Side-chain swaps in an antibody Fv against a bacterial UPF0175 family protein

The starting design is an antibody Fv whose loops sit against a mostly helical face of its target, a bacterial UPF0175 family protein. All structures and binding outcomes here come from computer prediction, and none is measured.

The target sequence: MSLLLDIPDTVLEAMRIPPQERAQRLKTELAVLLYAQGILPFSKACELAGMSRLEFSLLLGKRGIPRQYTEQDLQDDLNYAMRE

The starting design: VH: QVQLQQWGAGLLKPSETLSLTCAVYGGSFSGHSLSWIRQPPGKGLEWIGEILSFGEINYNPSLKSRVTISVDTSKNQFSLKLSSVTAADTAVYYCARFLLDLDDVEGYNWGQGTLVTVSS VL: DVVMTQSPLSLPVTPGEPASISCRSSQSLVVDDDISVLDWYLQKPGQSPQLLIYLGSNRASGVPDRFSGSGSGTDFTLKISRVEAEDVGVYYCMQWALLPTTFGQGTKVEIK

Computed backbone of the complex, before any changes:
Amino acid sequence: MSLLLDIPDTVLEAMRIPPQERAQRLKTELAVLLYAQGILPFSKACELAGMSRLEFSLLLGKRGIPRQYTEQDLQDDLNYAMRE
Amino acid sequence: QVQLQQWGAGLLKPSETLSLTCAVYGGSFSGHSLSWIRQPPGKGLEWIGEILSFGEINYNPSLKSRVTISVDTSKNQFSLKLSSVTAADTAVYYCARFLLDLDDVEGYNWGQGTLVTVSS
Amino acid sequence: DVVMTQSPLSLPVTPGEPASISCRSSQSLVVDDDISVLDWYLQKPGQSPQLLIYLGSNRASGVPDRFSGSGSGTDFTLKISRVEAEDVGVYYCMQWALLPTTFGQGTKVEIK
Repeated sequence: MSLLLDIPDTVLEAMRIPPQERAQRLKTELAVLLYAQGILPFSKACELAGMSRLEFSLLLGKRGIPRQYTEQDLQDDLNYAMRE
Repeated sequence: QVQLQQWGAGLLKPSETLSLTCAVYGGSFSGHSLSWIRQPPGKGLEWIGEILSFGEINYNPSLKSRVTISVDTSKNQFSLKLSSVTAADTAVYYCARFLLDLDDVEGYNWGQGTLVTVSS
Repeated sequence: DVVMTQSPLSLPVTPGEPASISCRSSQSLVVDDDISVLDWYLQKPGQSPQLLIYLGSNRASGVPDRFSGSGSGTDFTLKISRVEAEDVGVYYCMQWALLPTTFGQGTKVEIK
């Protein structure tokens, strides 16, 4: 169901990220990278980062990553509007 | 409801390190941005830096060589250090918490401000 | 850096009359759909900045309806439909869409 990544202890110990923040930081960085590379659609990148659309959009803006509007993003927007 | 209180030494000599702490009360510590902002007397506002919700720290490029922002989540506090101060660093320093919620503005909170004076 | 340009920088007003403050950014502040991360603050004499308008046009809780914000992208306006004596102070626009967070120079509103 979910994917587990085994990151070696020596790599974790070299990270300049407080231990209690590592998991969330790694998910956020993966979400941004996979989105910027066109691998994840916007809604799935938000889900991976655990962020709202507004928060993730803000993060992309702060990093200078343009929003990539795709056919899937259009479909997600339509599905969201119809739920309401 | 969320309130920010800040403290630290208000009088410094040149070359010393400015150190301020901000505590968050009355609600969630977390925010999209925990920021430090300063205002020289009679002048405008200048953003110093921030800690984002997932721990990323961003600094104003004009200050980044001298600034350290840190967080202590066990105490609901975040701190500012500014090294090698000069008279140009004399300002009121504010901490602020920004949480974007289209339905709730209570996520915009500022501390009371701390005047830091660097003697000549 | 995103440059935020306010005009006017000084705005003497007569109580009861309208006032308008412009804020222009050197880059678009839109982060999602039509949401621009541009806020307006009033700093009354001797006080911390207080939020008036968030995300371009949303009035903060407790802010009188004589205050309104409009604009999107790069051009933003704060309007006061009828200025009152308690509205004096320095108004700032702030963007935190792009790094670094930047402020306008401030607009000092004072009674003639």

Binder residues are marked HC (heavy chain) or LC (light chain), and unmarked residues belong to the target. Numbering runs sequentially along each chain.

HC L100, HC L102 and LC I35 rest against target L54, while LC V31, LC V37 and LC W96 gather around L58. HC F54 lies against R25, T28, M51 and L59, and HC H32 hydrogen-bonds to E55. Salt bridges join HC E50 to K62, HC E56 to R63, and LC D32 to R53 and R67. Each trial is compared with the working design, the best one so far.

In trial 1, HC L100A is expected to improve binding. This CDR-H3 position touches target L54 both as leucine and as alanine, so the contacts do not explain the gain, though a smaller side chain may let the loop settle more easily. The swap enters the working design.

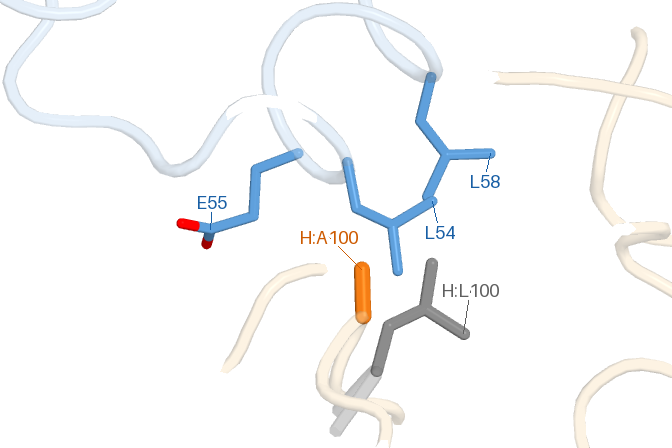
HC L100A beside target L54, E55 and L58, with the old side chain gray, the new one orange and target residues blue. The close-ups each come from a single predicted structure, whose polar contacts are dashed; the description keeps to bonds found in a majority of the models.

In trial 2, predicted binding under LC V37Y and LC L55I is severely impaired. LC V37 in CDR-L1 normally meets target L58, and LC L55 in CDR-L2 grazes L54. The variant cannot be placed reliably on the target. Tyrosine may be too bulky, but this trial cannot separate the swaps, and both are dropped.

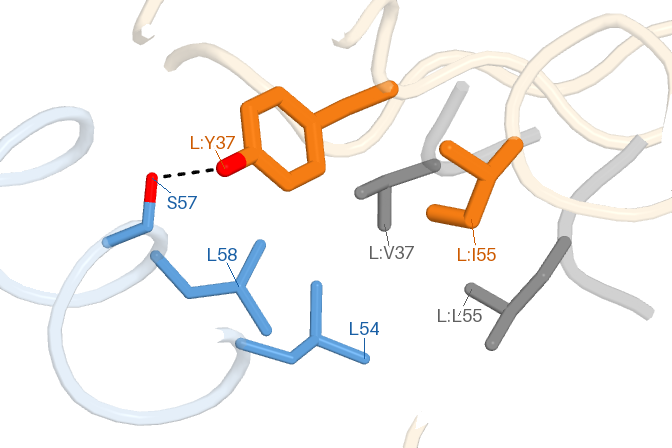
LC V37Y and LC L55I with target L54, S57 and L58.

If the binder acquires HC D101N and LC V37A, as in trial 3, the modelled complex is far less stable. HC D101 in CDR-H3 only brushes target L54, whereas LC V37 sits against L58. No dependable binding arrangement emerges. Losing the charge, shrinking the valine or both could be responsible, and neither swap is kept.

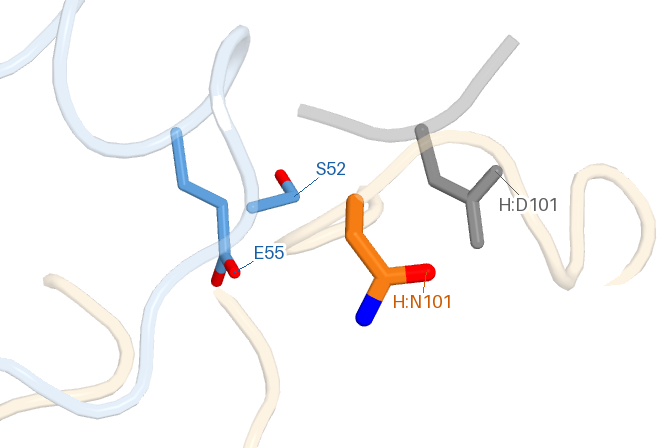
HC D101N near target S52 and E55.

For the binder carrying HC F54Y in trial 4, predicted association is less favorable than for the working design. At this CDR-H2 position, tyrosine still meets target T28, M51 and L59 but loses the contact with R25. Its hydroxyl may fit poorly in a partly nonpolar patch, and phenylalanine stays.

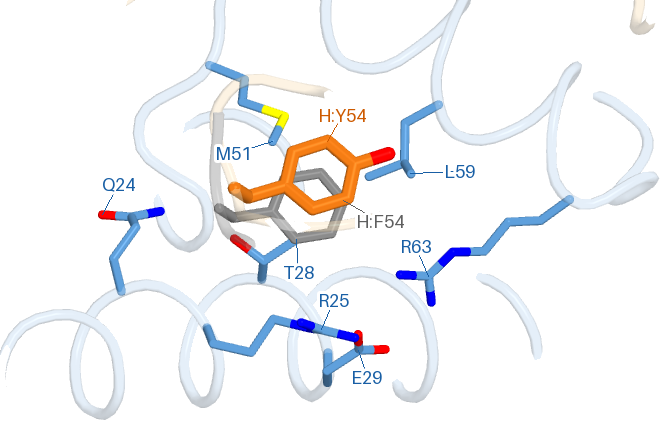
HC F54Y among target R25, T28, M51 and L59.

In trial 5, HC E50K is expected to weaken binding sharply. The CDR-H2 glutamate forms a salt bridge with target K62, and with lysine the model finds no convincing placement. The likely reason is that an attraction gives way to two positive charges facing each other. The swap is rejected.

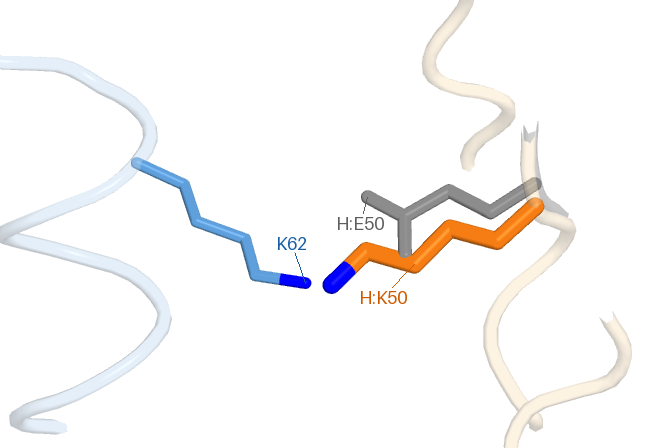
HC E50K and target K62, with the variant overlaid on the earlier design's pose.

In trial 6, predicted binding under HC H32R is impaired. In the working design, this CDR-H1 histidine lightly touches target E55 and L58. Arginine could in principle pair with E55, yet it makes no lasting contact with the target. A nearby opposite charge seems insufficient without suitable geometry, and histidine remains.

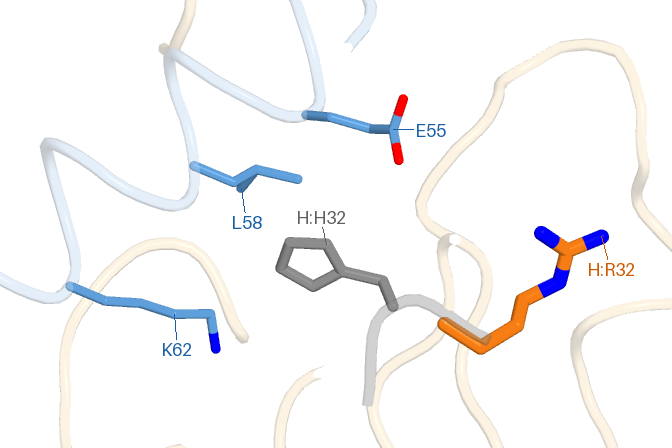
HC H32R near target E55, L58 and K62.

With HC D101Y in trial 7, the complex is predicted to be much less stable. The aspartate has only a glancing contact with target L54, and the tyrosine variant has no reliable position on the target. So faint a contact does not explain the loss, although the aspartate may help shape CDR-H3. It is retained.

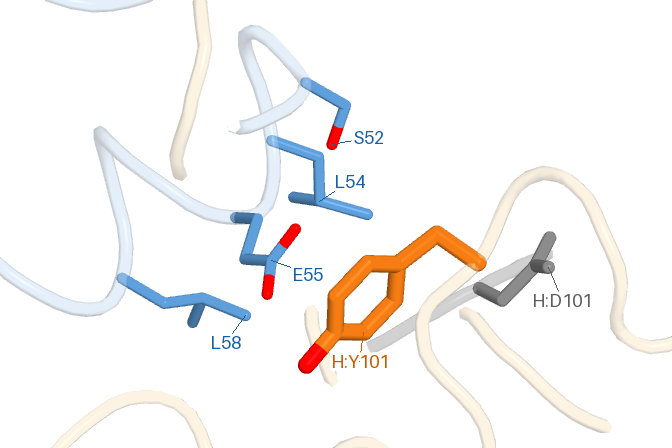
HC D101Y near target S52, L54, E55 and L58.

For the binder carrying HC F54I in trial 8, modelled association is favored over the working design. Isoleucine gives up the ring's contact with target M51, keeps T28 and L59, and meets R25 through a backbone hydrogen bond. HC E50 also nestles against K62. A compact nonpolar side chain may let CDR-H2 seat better, and the swap is carried forward.

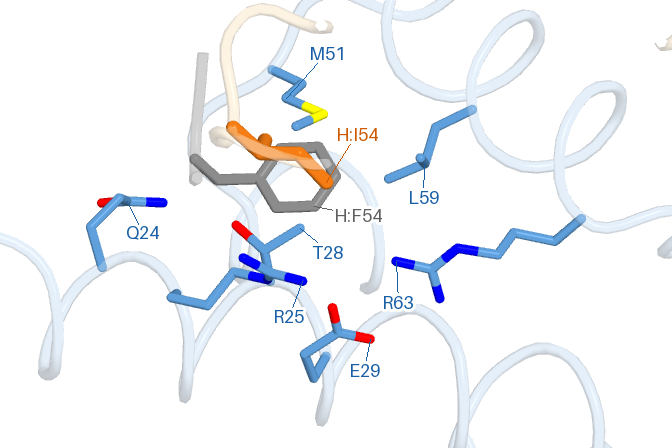
HC F54I among target R25, T28, M51 and L59.

In trial 9, HC L52F and LC A97Y together are expected to leave binding about as it is. In CDR-H2, the phenylalanine adds target L58 and L59 to the leucine's contact with K62. In CDR-L3, the tyrosine lies against G61, where alanine only skims G61 and K62. HC E56 also loses its close approach to the like-charged E29. These apparent gains bring no net benefit, and the working design stands.

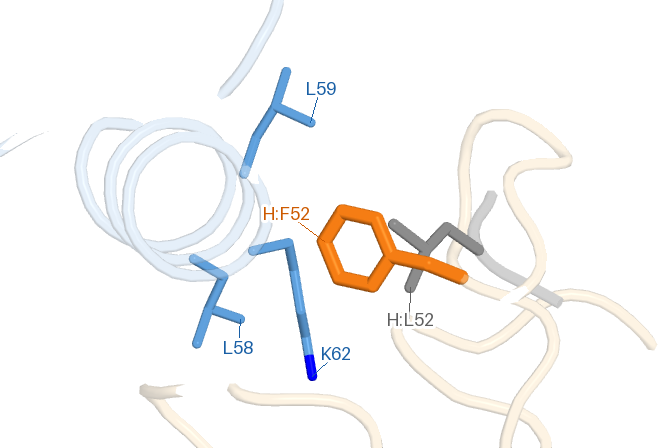
HC L52F beside target L58, L59 and K62.

In trial 10, predicted binding under LC A97D is badly impaired. Like alanine, aspartate only skims target G61 and K62, and it now brushes L58 too. HC L102 gains contact with L54, but HC H32 and HC S53 lose their hold on E55, and LC V31 loses a backbone hydrogen bond to S57. A charge with no salt-bridge partner may unsettle the wider interface. The swap is dropped.

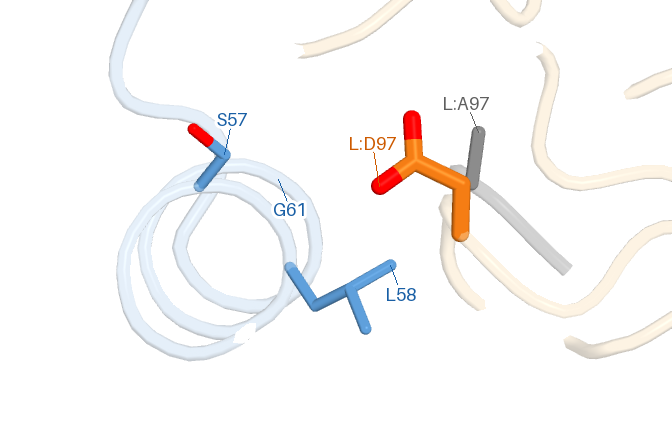
LC A97D near target S57, L58 and G61.

Trial 11 brings HC D101Y to the updated working design, and the modelled complex is again far less stable. The aspartate still only grazes target L54, and the variant again cannot be placed with confidence. The repeat supports an indirect role for the aspartate, which stays.

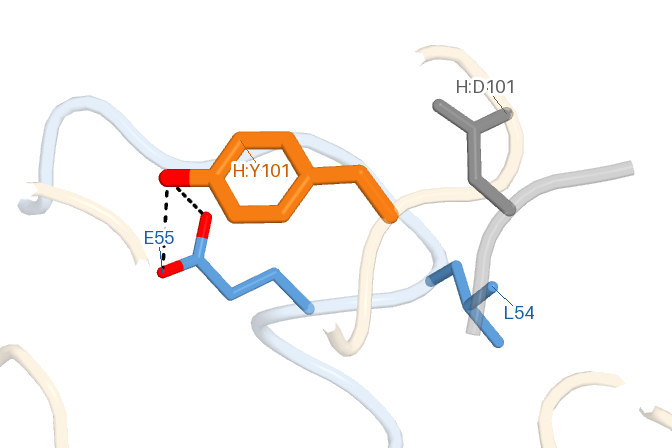
HC D101Y near target L54 and E55.

For the binder carrying HC E50N in trial 12, predicted association is strongly disfavored. Glutamate both lies along target K62 and pairs with its charge, while the shorter, neutral asparagine yields no trustworthy complex. Read alongside the lysine variant, this suggests that the salt bridge itself matters, beyond simply avoiding repulsion. Glutamate stays.

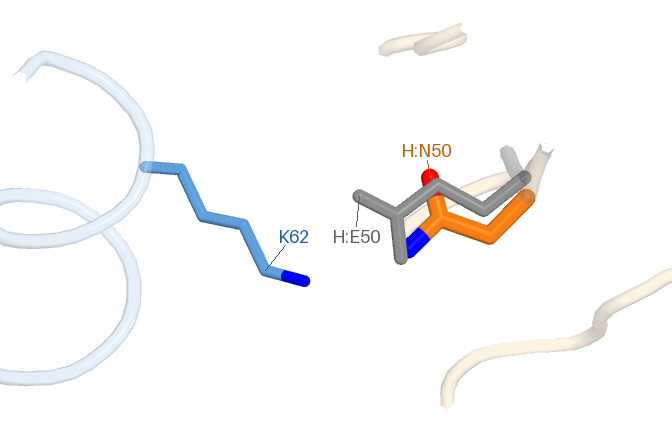
HC E50N and target K62, with the variant overlaid on the earlier design's pose.

In trial 13, LC V31I and LC L99P are expected to weaken binding greatly. In CDR-L1, isoleucine touches target L54, S57 and L58 but lacks the valine's backbone hydrogen bond to S57. In CDR-L3, proline keeps the leucine's contact with K62. HC H32 and HC S53 lose E55. Either swap could have shifted the fit, and both are discarded.

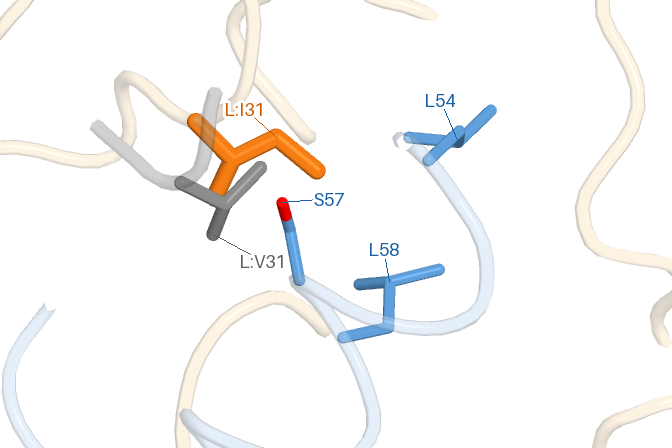
LC V31I beside target L54, S57 and L58.

In trial 14, predicted binding under LC D32F is heavily impaired. This CDR-L1 position trades salt bridges with target R53 and R67 for ring contacts with F42 and R53. Further off, HC H32 slips from E55, HC E50 fits less snugly against K62, and HC E56 parts from E29. The rigid ring may shift the binder without repaying the lost charge pairs. It is not kept.

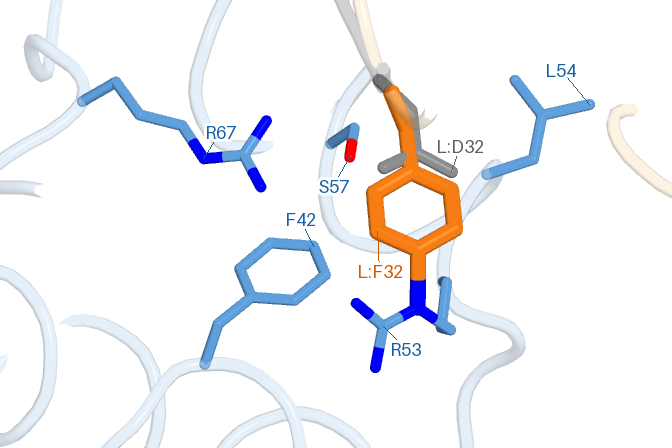
LC D32F among target F42, R53, L54 and R67.

With LC V37Y alone in trial 15, the complex is predicted to be far less stable. Valine fits against target L58, whereas tyrosine leaves the binder without a credible placement. This swap is thus sufficient for a large loss, plausibly through crowding, and valine remains.

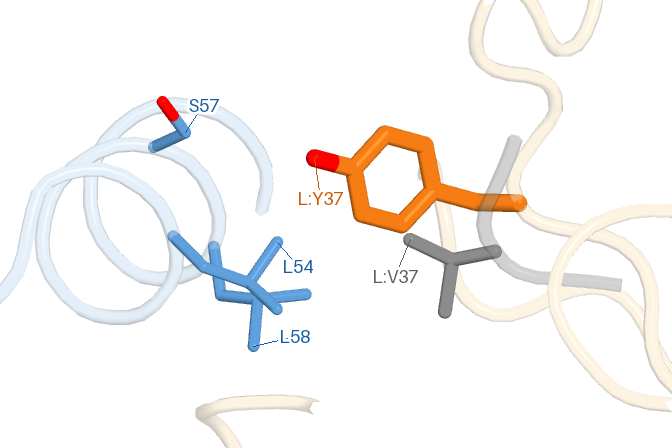
LC V37Y near target L54, S57 and L58, overlaid on the earlier design's pose.

For the binder carrying HC I54D in trial 16, modelled association falls far behind the working design. Isoleucine lies against target T28 and L59 and makes a backbone hydrogen bond with R25. With aspartate, no reliable complex appears despite the arginines nearby. Like the tyrosine result, this suggests a preference for nonpolar side chains here. Isoleucine stays.

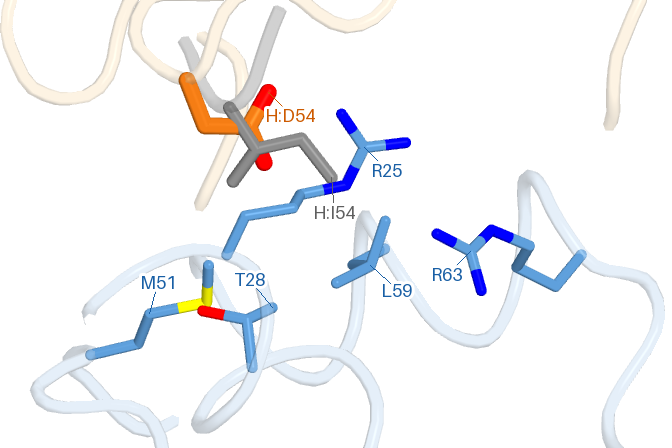
HC I54D near target R25, T28, L59 and R63, overlaid on the earlier design's pose.

In trial 17, LC D32I and LC A97Y together are expected to improve binding. Isoleucine gives up the salt bridges to target R53 and R67 and settles against F42, R53 and L54, while tyrosine firms up the contact with G61. LC V31 gains L54 but loses its hydrogen bond to S57, and HC S53 loses its bond to E55. The aspartate's salt bridges are therefore dispensable in this setting, perhaps because isoleucine fits where phenylalanine does not and LC D33 pairs with R53. Neither swap is tested alone, so the credit belongs to the pair, and both are kept.

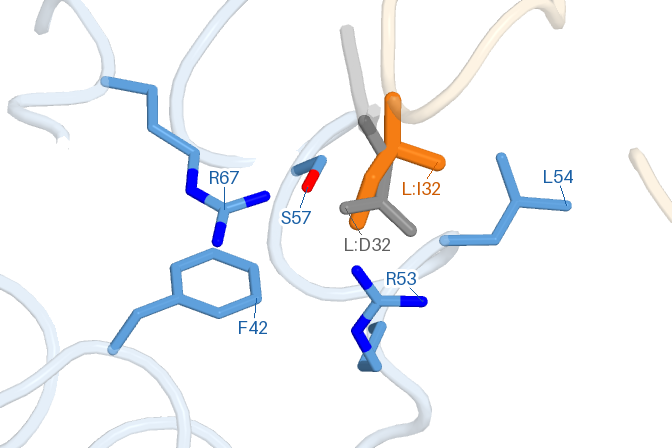
LC D32I among target F42, R53, L54 and R67.

The best design overall combines HC L100A, HC F54I, LC D32I and LC A97Y. It has a confidently modelled interface and is predicted to bind far better than the starting design.

Its sequence: VH: QVQLQQWGAGLLKPSETLSLTCAVYGGSFSGHSLSWIRQPPGKGLEWIGEILSIGEINYNPSLKSRVTISVDTSKNQFSLKLSSVTAADTAVYYCARFLADLDDVEGYNWGQGTLVTVSS VL: DVVMTQSPLSLPVTPGEPASISCRSSQSLVVIDDISVLDWYLQKPGQSPQLLIYLGSNRASGVPDRFSGSGSGTDFTLKISRVEAEDVGVYYCMQWYLLPTTFGQGTKVEIK

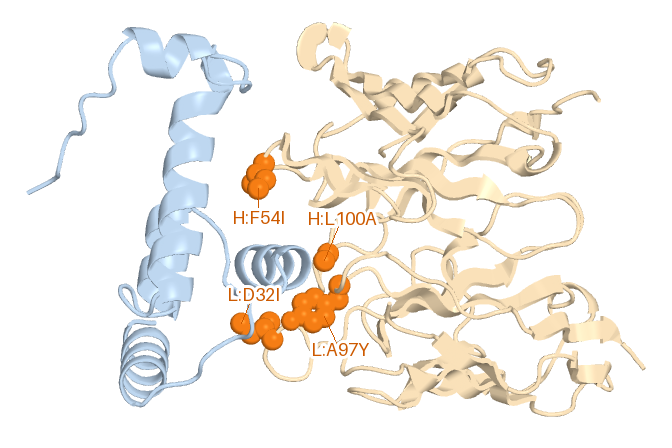
The whole final complex, with the target pale blue, the binder pale orange and the changed side chains as orange spheres.

For this target, the predictions favor modest nonpolar side chains along the helical face: valine at LC 37 against L58, isoleucine at HC 54 against L59, and alanine at HC 100. They also favor isoleucine at LC 32 against F42, R53 and L54 when combined with tyrosine at LC 97 over G61. Target K62 calls for glutamate at HC 50, with HC L52, LC W96 and LC L99 around it. Histidine is preferred to arginine at HC 32 beside E55, and aspartate is worth keeping at HC 101 despite its slight contact. The final model also pairs HC E56 with R63 and LC D33 with R53, though neither position is varied.

The predictions argue against removing or reversing the charge at HC 50, against aspartate at HC 54 or LC 97, and against a lone phenylalanine swap at LC 32. Tyrosine fares poorly at LC 37, HC 54 and HC 101. Throughout, a side chain's fit appears to matter more than how much of the target it touches.